The starting design is a 93-residue minibinder that lays its third and fourth helices across strands and loops of its target, the biotin carboxyl carrier protein of acetyl-CoA carboxylase. All structures and binding effects described here are computed predictions, not experimental measurements.

Target sequence: MVGTFYRSPAPGAAAFAEVGQTVSVGDTVCIVEAMKMMNQIEADKSGVIKAILVEDGEPVEFDQPLVIIA

Starting binder: NNKLKAILKILIALFARMIRILKSPDPNYVEKLEKLAKKSEKAAAKIKDSARAKRSVRQAKRAVEVAPEDSKETLAEVIEWIARKLKEILAAQ

Here is the predicted structure of the unmutated complex.
Amino acid sequence: MVGTFYRSPAPGAAAFAEVGQTVSVGDTVCIVEAMKMMNQIEADKSGVIKAILVEDGEPVEFDQPLVIIA
Amino acid sequence: NNKLKAILKILIALFARMIRILKSPDPNYVEKLEKLAKKSEKAAAKIKDSARAKRSVRQAKRAVEVAPEDSKETLAEVIEWIARKLKEILAAQ
């Protein structure tokens, strides 16, 4: 168990990325909170976000797929 | 735990079928994956004592439903990761 998934930097804030959005390698797509640290997770390839596989507040694990970029 | 083990074995078998379909040149793979994902979700709904297994199956269904055609290779990677997690959950029982 690595942390907790969030799409936004704060409650009520706009999500970092939406389905249909074009992203580049290095763009922040979400946050994983672990041990009270907010870790920005970056896109590992360029493309369009096809799916966001996890919901806000859900626990996530090491190497878990979070988004699909194609 | 015996009922959880039985359900996990069914899920692992269903995911193995999804992976075979994704690695084949079947032109009807989207429809077949959607049927298998639906069966997997129905089986997972019977789980009462593993939130991790239920979340894993929901994620697979979402992946199949929202990104079916443009990301076959990526979809296979996602389904394979989830199948490994289901096997880990089974092994821990």
């Amino acid at each position: 168990m690595v942390g907790t998934f969030y799409r936004s930097p704060a409650p009520g804030a706009a999500a970092f990325a939406e389905v249909g959005q074009t992203v580049s390698v290095g763009d922040t797509v979400c946050i994983v909170e672990a041990m009270k640290m907010m870790n920005q997770i970056e896109a590992d390839k360029s493309g369009v976000i096809k799916a966001i596989l996890v919901e806000d507040g859900e626990p996530v694990e090491f190497d878990q797929p979070l988004v699909i970029i194609a | 735990n015996n009922k959880l083990k039985a359900i996990l074995k069914i899920l692992i078998a269903l995911f193995a079928r999804m992976i075979r379909i994704l690695k084949s040149p079947d032109p009807n793979y989207v429809e077949k994956l959607e049927k298998l994902a639906k069966k997997s979700e129905k089986a997972a709904a019977k789980i009462k004592d593993s939130a991790r297994a239920k979340r894993s199956v929901r994620q697979a269904k979402r992946a199949v439903e929202v990104a079916p055609e443009d990301s076959k290779e990526t979809l296979a990677e996602v389904i394979e990761w989830i199948a490994r997690k289901l096997k880990e959950i089974l092994a821990a029982q």

On binder helix 3, Arg52, Arg58 and Arg62 form salt bridges with target Glu61, Glu58 and Glu55, respectively, and Arg62 also lies against target Leu53. Arg55 rests on target Glu58 and Pro59, Gln59 hydrogen-bonds to target Gln64, and Val66 meets target Ala51.

On helix 4, Val78 covers target Leu53 and Pro65, and Lys85 pairs with target Glu61. Trp81 lies along target Asp63, Gln64 and Pro65, hydrogen-bonding to the backbone of that aspartate.

Round 1 introduces A63I in helix 3, and predicted affinity falls. Ala63 only grazes target Leu53 and Ile68, and with isoleucine the model cannot place the binder reliably. The larger side chain may not fit.

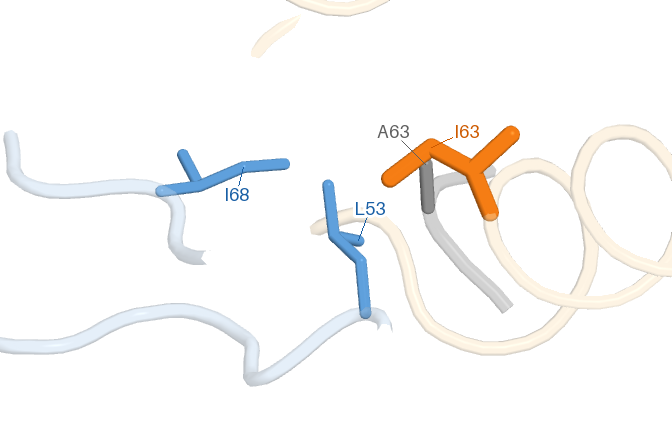
A63I beside target Leu53 and Ile68, with the old side chain in gray, the new one in orange and target residues in blue. Only one of the repeated predictions is pictured each time, with dashes for its possible hydrogen bonds; the description keeps to bonds found in a majority of the models.

Round 2 tries Q59I, with essentially no change in predicted affinity. The hydrogen bond to target Gln64 gives way to packing against target Leu53, while binder Arg55 and Arg62 lose some packing. The nonpolar contact may offset these losses, but the starting design remains the running best.

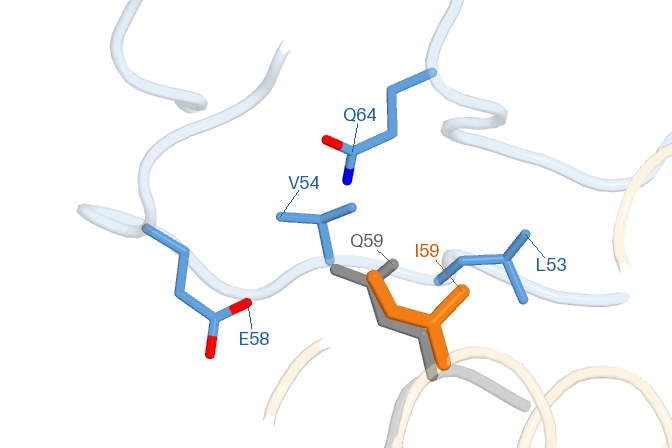
Q59I with target Leu53, Val54, Glu58 and Gln64.

In round 3, K48P/A51K leaves the modelled interface about as good as before. Neither the loop position 48 nor the helix 3 position 51 holds a steady target contact, before or after. Binder Arg58 gains a hydrogen bond to the backbone of target Leu53, to no evident benefit, and the pair is set aside.

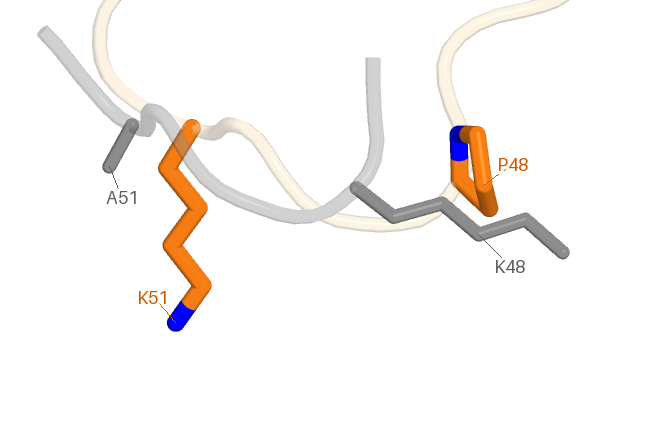
K48P/A51K, with no target residue near enough to draw.

Round 4 makes D70I, and predicted affinity rises sharply. Asp70, in a binder loop, only brushes target Ala70, whereas isoleucine settles against target Lys50 and Ile68. Neighbouring binder Glu69 also gains packing and a salt bridge with that lysine. A nonpolar side chain probably suits the surface formed by the target isoleucine and the lysine's hydrocarbon stem. D70I joins the running best.

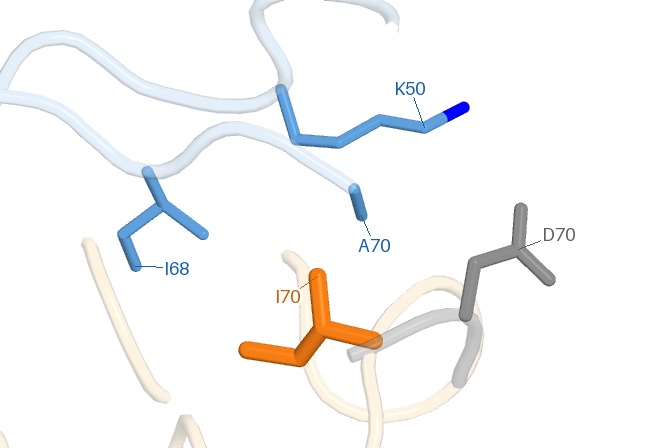
D70I with target Lys50, Ile68 and Ala70.

With R55K in round 5, predicted affinity is lower. Lysine keeps the contact with target Glu58 but loses the one with target Pro59, and an added hydrogen bond from binder Trp81 to target Asp63 does not compensate. Since the charge is unchanged, arginine's reach and broad, flat end may be what counts.

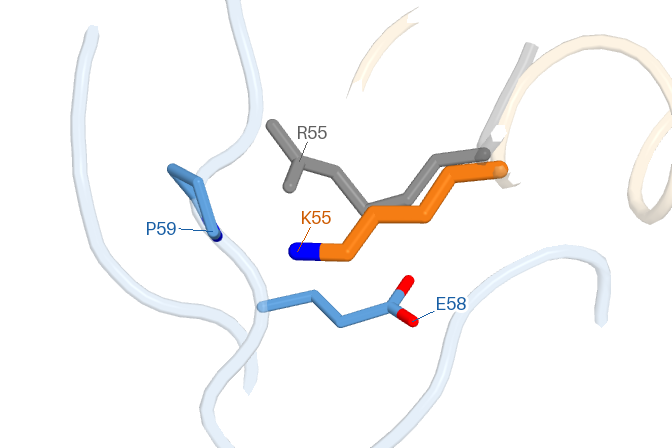
R55K with target Glu58 and Pro59.

Round 6 tests R58Y, and the modelled interface deteriorates greatly. Tyrosine lies against target Glu55 and hydrogen-bonds to it, but the salt bridge to target Glu58 disappears, as does the packing of binder Arg62 against target Glu55. A neutral ring seems a poor substitute for a long cation beside these two acids.

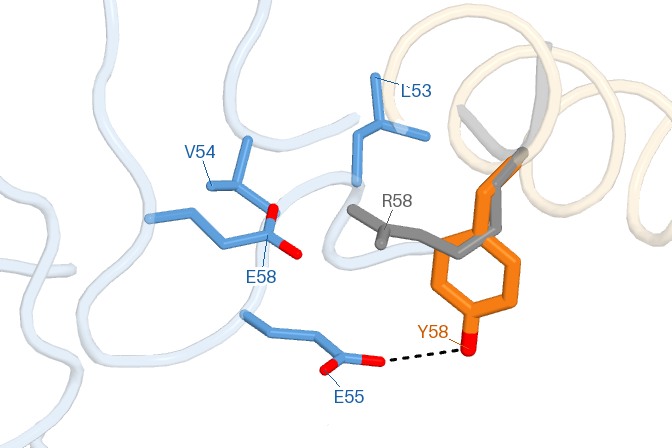
R58Y with target Leu53, Val54, Glu55 and Glu58.

R52Y/E69Y, in round 7, leaves predicted affinity roughly level. Tyr52 rests on target Pro59 instead of bridging to target Glu61, and Tyr69 stays against target Lys50 without the charge pairing. Two salt bridges go at little net cost, though the individual effects cannot be separated. Neither mutation is kept.

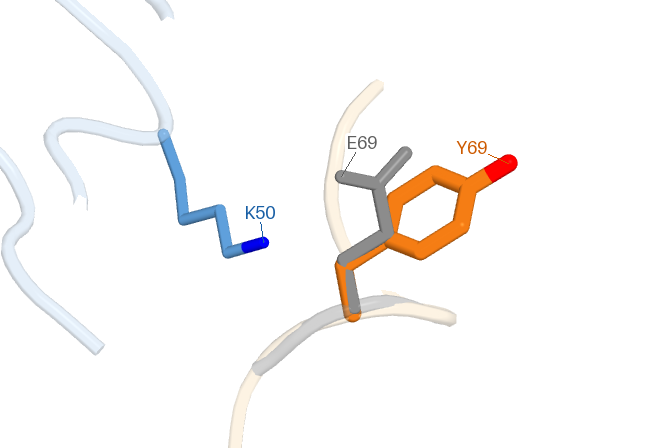
E69Y with target Lys50.

Round 8 brings A63L, and the design is much less likely to bind, by the model. Leucine makes fuller contact with target Ile68 than alanine does, but other contacts give way. Binder Gln59 loses its hydrogen bond to target Gln64, binder Arg62 loses one that the running best makes to the backbone of target Ile52, and binder Val66 leaves target Ala51. The extra bulk plausibly props helix 3 away from the surface.

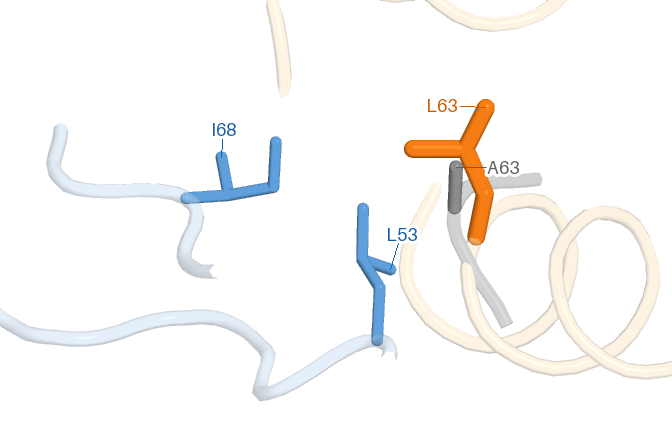
A63L with target Leu53 and Ile68.

In round 9, R58N lowers predicted affinity. The salt bridge to target Glu58 is lost, and the short, neutral asparagine finds no lasting contact, probably for want of reach. Binder Arg62 also shifts its hydrogen bond along the target backbone from Ile52 to Leu53.

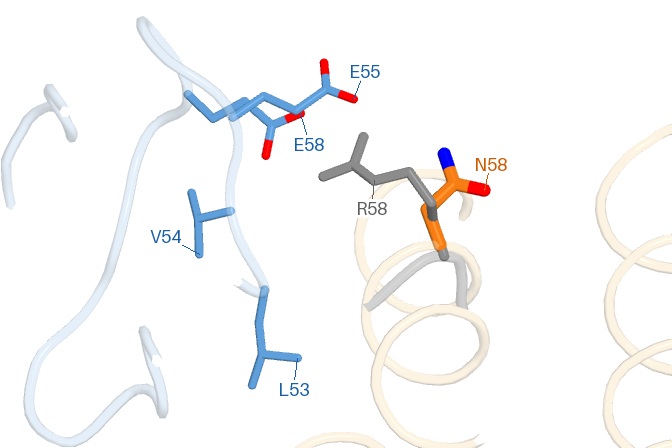
R58N with target Leu53, Val54, Glu55 and Glu58.

Round 10 combines R52K/R62E, and the modelled interface deteriorates. Lys52 does not maintain the bridge to target Glu61. Glu62 gives up arginine's packing, backbone hydrogen bond and salt bridge, and puts a negative charge near target Glu55. Repulsion is a likely contributor, although this round isolates neither mutation.

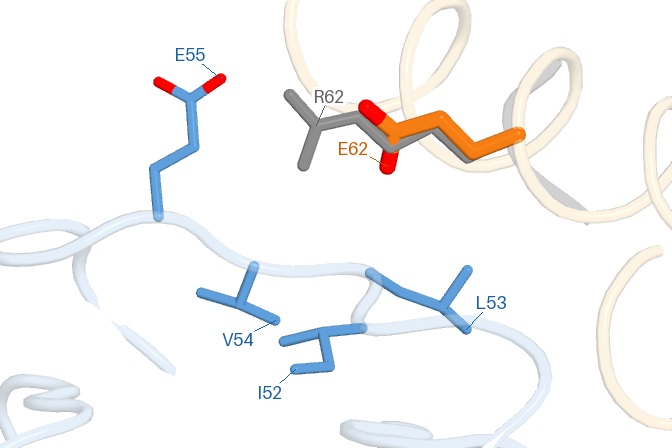
R62E with target Ile52, Leu53, Val54 and Glu55.

After V78A in round 11, predicted affinity falls steeply. Val78 sits against target Pro65, which alanine scarcely reaches. A new salt bridge between binder Arg58 and target Glu55 does not rescue the design, suggesting that the nonpolar fit under helix 4 matters a good deal.

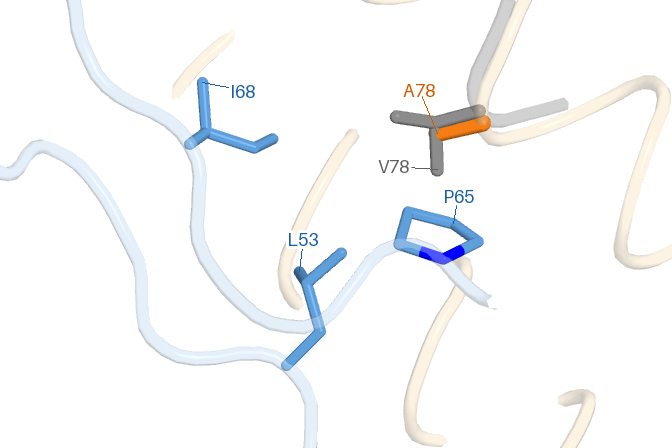
V78A with target Leu53, Pro65 and Ile68.

Round 12 tries E69W/V78M, and predicted affinity is far lower. Larger side chains replace the partners of target Lys50 and Pro65, and the model finds no dependable arrangement of the complex. There are thus no trustworthy new contacts to explain the result or to single out either mutation. The running best still carries only D70I.

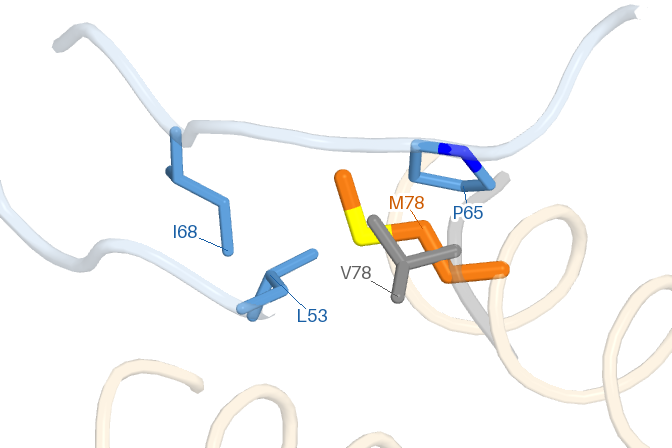
V78M with target Leu53, Pro65 and Ile68.

Round 13 introduces R52N, and the modelled interface improves. The salt bridge to target Glu61 is replaced by a glancing contact with target Pro59, so the contacts do not explain the gain. The bridge may be dispensable because binder Lys85 pairs with the same glutamate. R52N is carried forward with D70I.

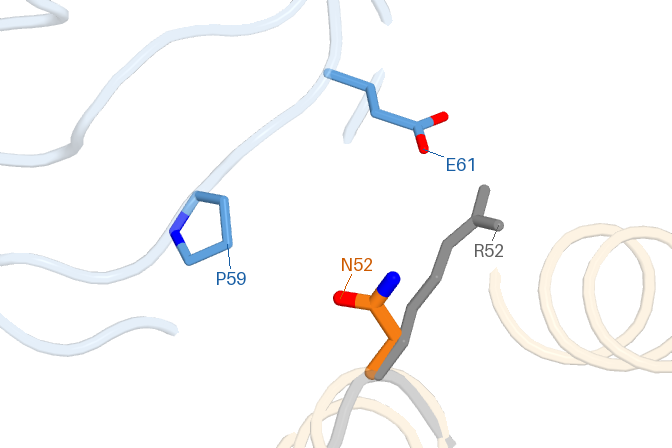
R52N with target Pro59 and Glu61.

With R62K in round 14, predicted affinity holds about steady. Lysine preserves the packing against target Leu53 and the salt bridge to target Glu55, which may be the essentials here. Hydrogen bonds from binder positions 62 and 58 to the backbone of target Ile52 and Leu53 are lost at little apparent cost. The running best is unchanged.

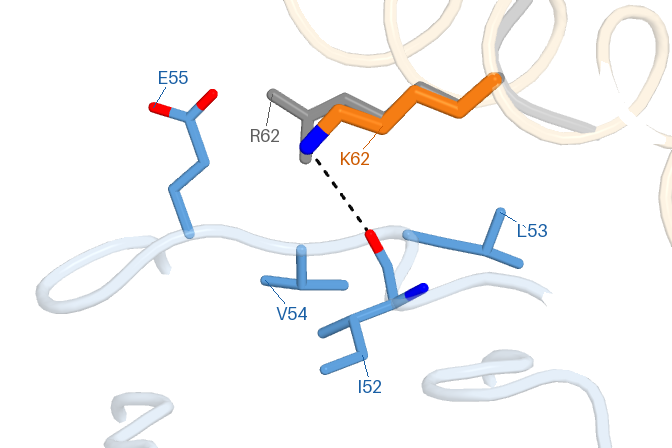
R62K with target Ile52, Leu53, Val54 and Glu55.

Round 15 tests Q59L, which makes the design far less likely to bind, by the model. In the running best, Gln59 both touches target Leu53 and hydrogen-bonds to target Gln64, and leucine keeps only the packing. Binder Arg58 loses its hydrogen bond to the backbone of target Leu53, while binder Arg62 moves its own there from target Ile52. Isoleucine also lacks the bond to target Gln64 yet is tolerated in the starting design, so side-chain shape or the changed background probably contributes.

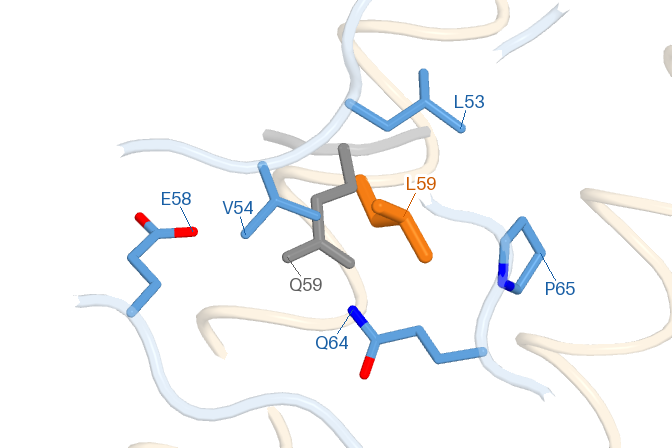
Q59L with target Leu53, Val54, Glu58, Gln64 and Pro65.

In round 16, R58K gives lower predicted affinity. Arg58 bridges to target Glu58, lies against target Glu55 and hydrogen-bonds to the backbone of target Leu53. Lysine sustains none of these, which suggests that the site needs arginine's length and multiple hydrogen-bond donors as well as its charge.

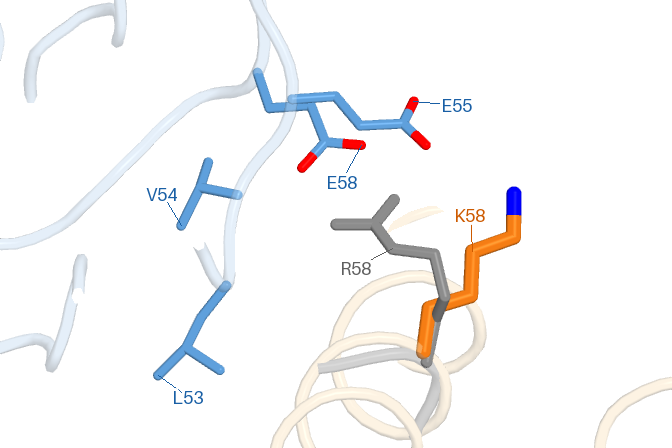
R58K with target Leu53, Val54, Glu55 and Glu58.

Round 17 combines R62K/I82H, and predicted affinity rises. Lys62 again holds target Leu53 and Glu55, with the same backbone hydrogen bonds lost. On helix 4, His82 lightly touches target Gln64, where Ile82 has no steady contact, and binder Gln59 gains a hydrogen bond to target Glu58. Because R62K alone is neutral on this background, the gain appears to need I82H, either by itself or together with the lysine. Both mutations are kept.

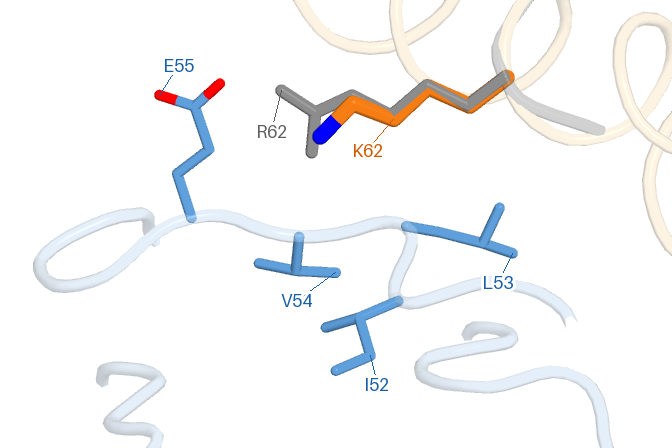
R62K with target Ile52, Leu53, Val54 and Glu55.

The best design overall is R52N/R62K/D70I/I82H, with a confidently modelled interface and far higher predicted affinity than the start.

Final binder: NNKLKAILKILIALFARMIRILKSPDPNYVEKLEKLAKKSEKAAAKIKDSANAKRSVRQAKKAVEVAPEISKETLAEVIEWHARKLKEILAAQ

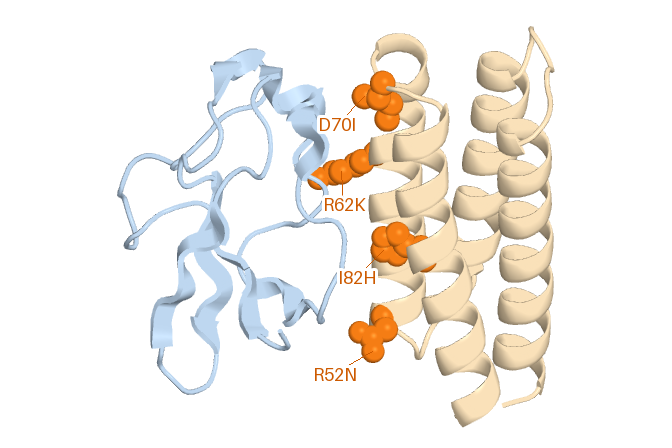
The whole final complex, with the target in pale blue, the binder in pale orange and the side chains that differ from the start as orange spheres.

Against this target, the predictions favor well-fitted nonpolar contacts flanked by long, positive side chains. Binder Ile70, against target Lys50 and Ile68, gives the largest predicted gain. Val78 covers target Leu53 and Pro65 and should not shrink to alanine, while position 63 does better as alanine than as leucine or isoleucine. Binder Val66, Trp81 and Lys85 also hold contacts in the final model, though none is varied.

Near target Glu55 and Glu58, the model prefers arginine to lysine at binder positions 55 and 58, and accepts either at 62. Gln59 offers both packing and hydrogen bonds. At the margins, Asn52 is favored over arginine, and His82 is favored alongside Lys62. The changes to avoid are extra bulk at 63, leucine at 59, replacement of Arg58 and, probably, a negative charge at 62 facing target Glu55.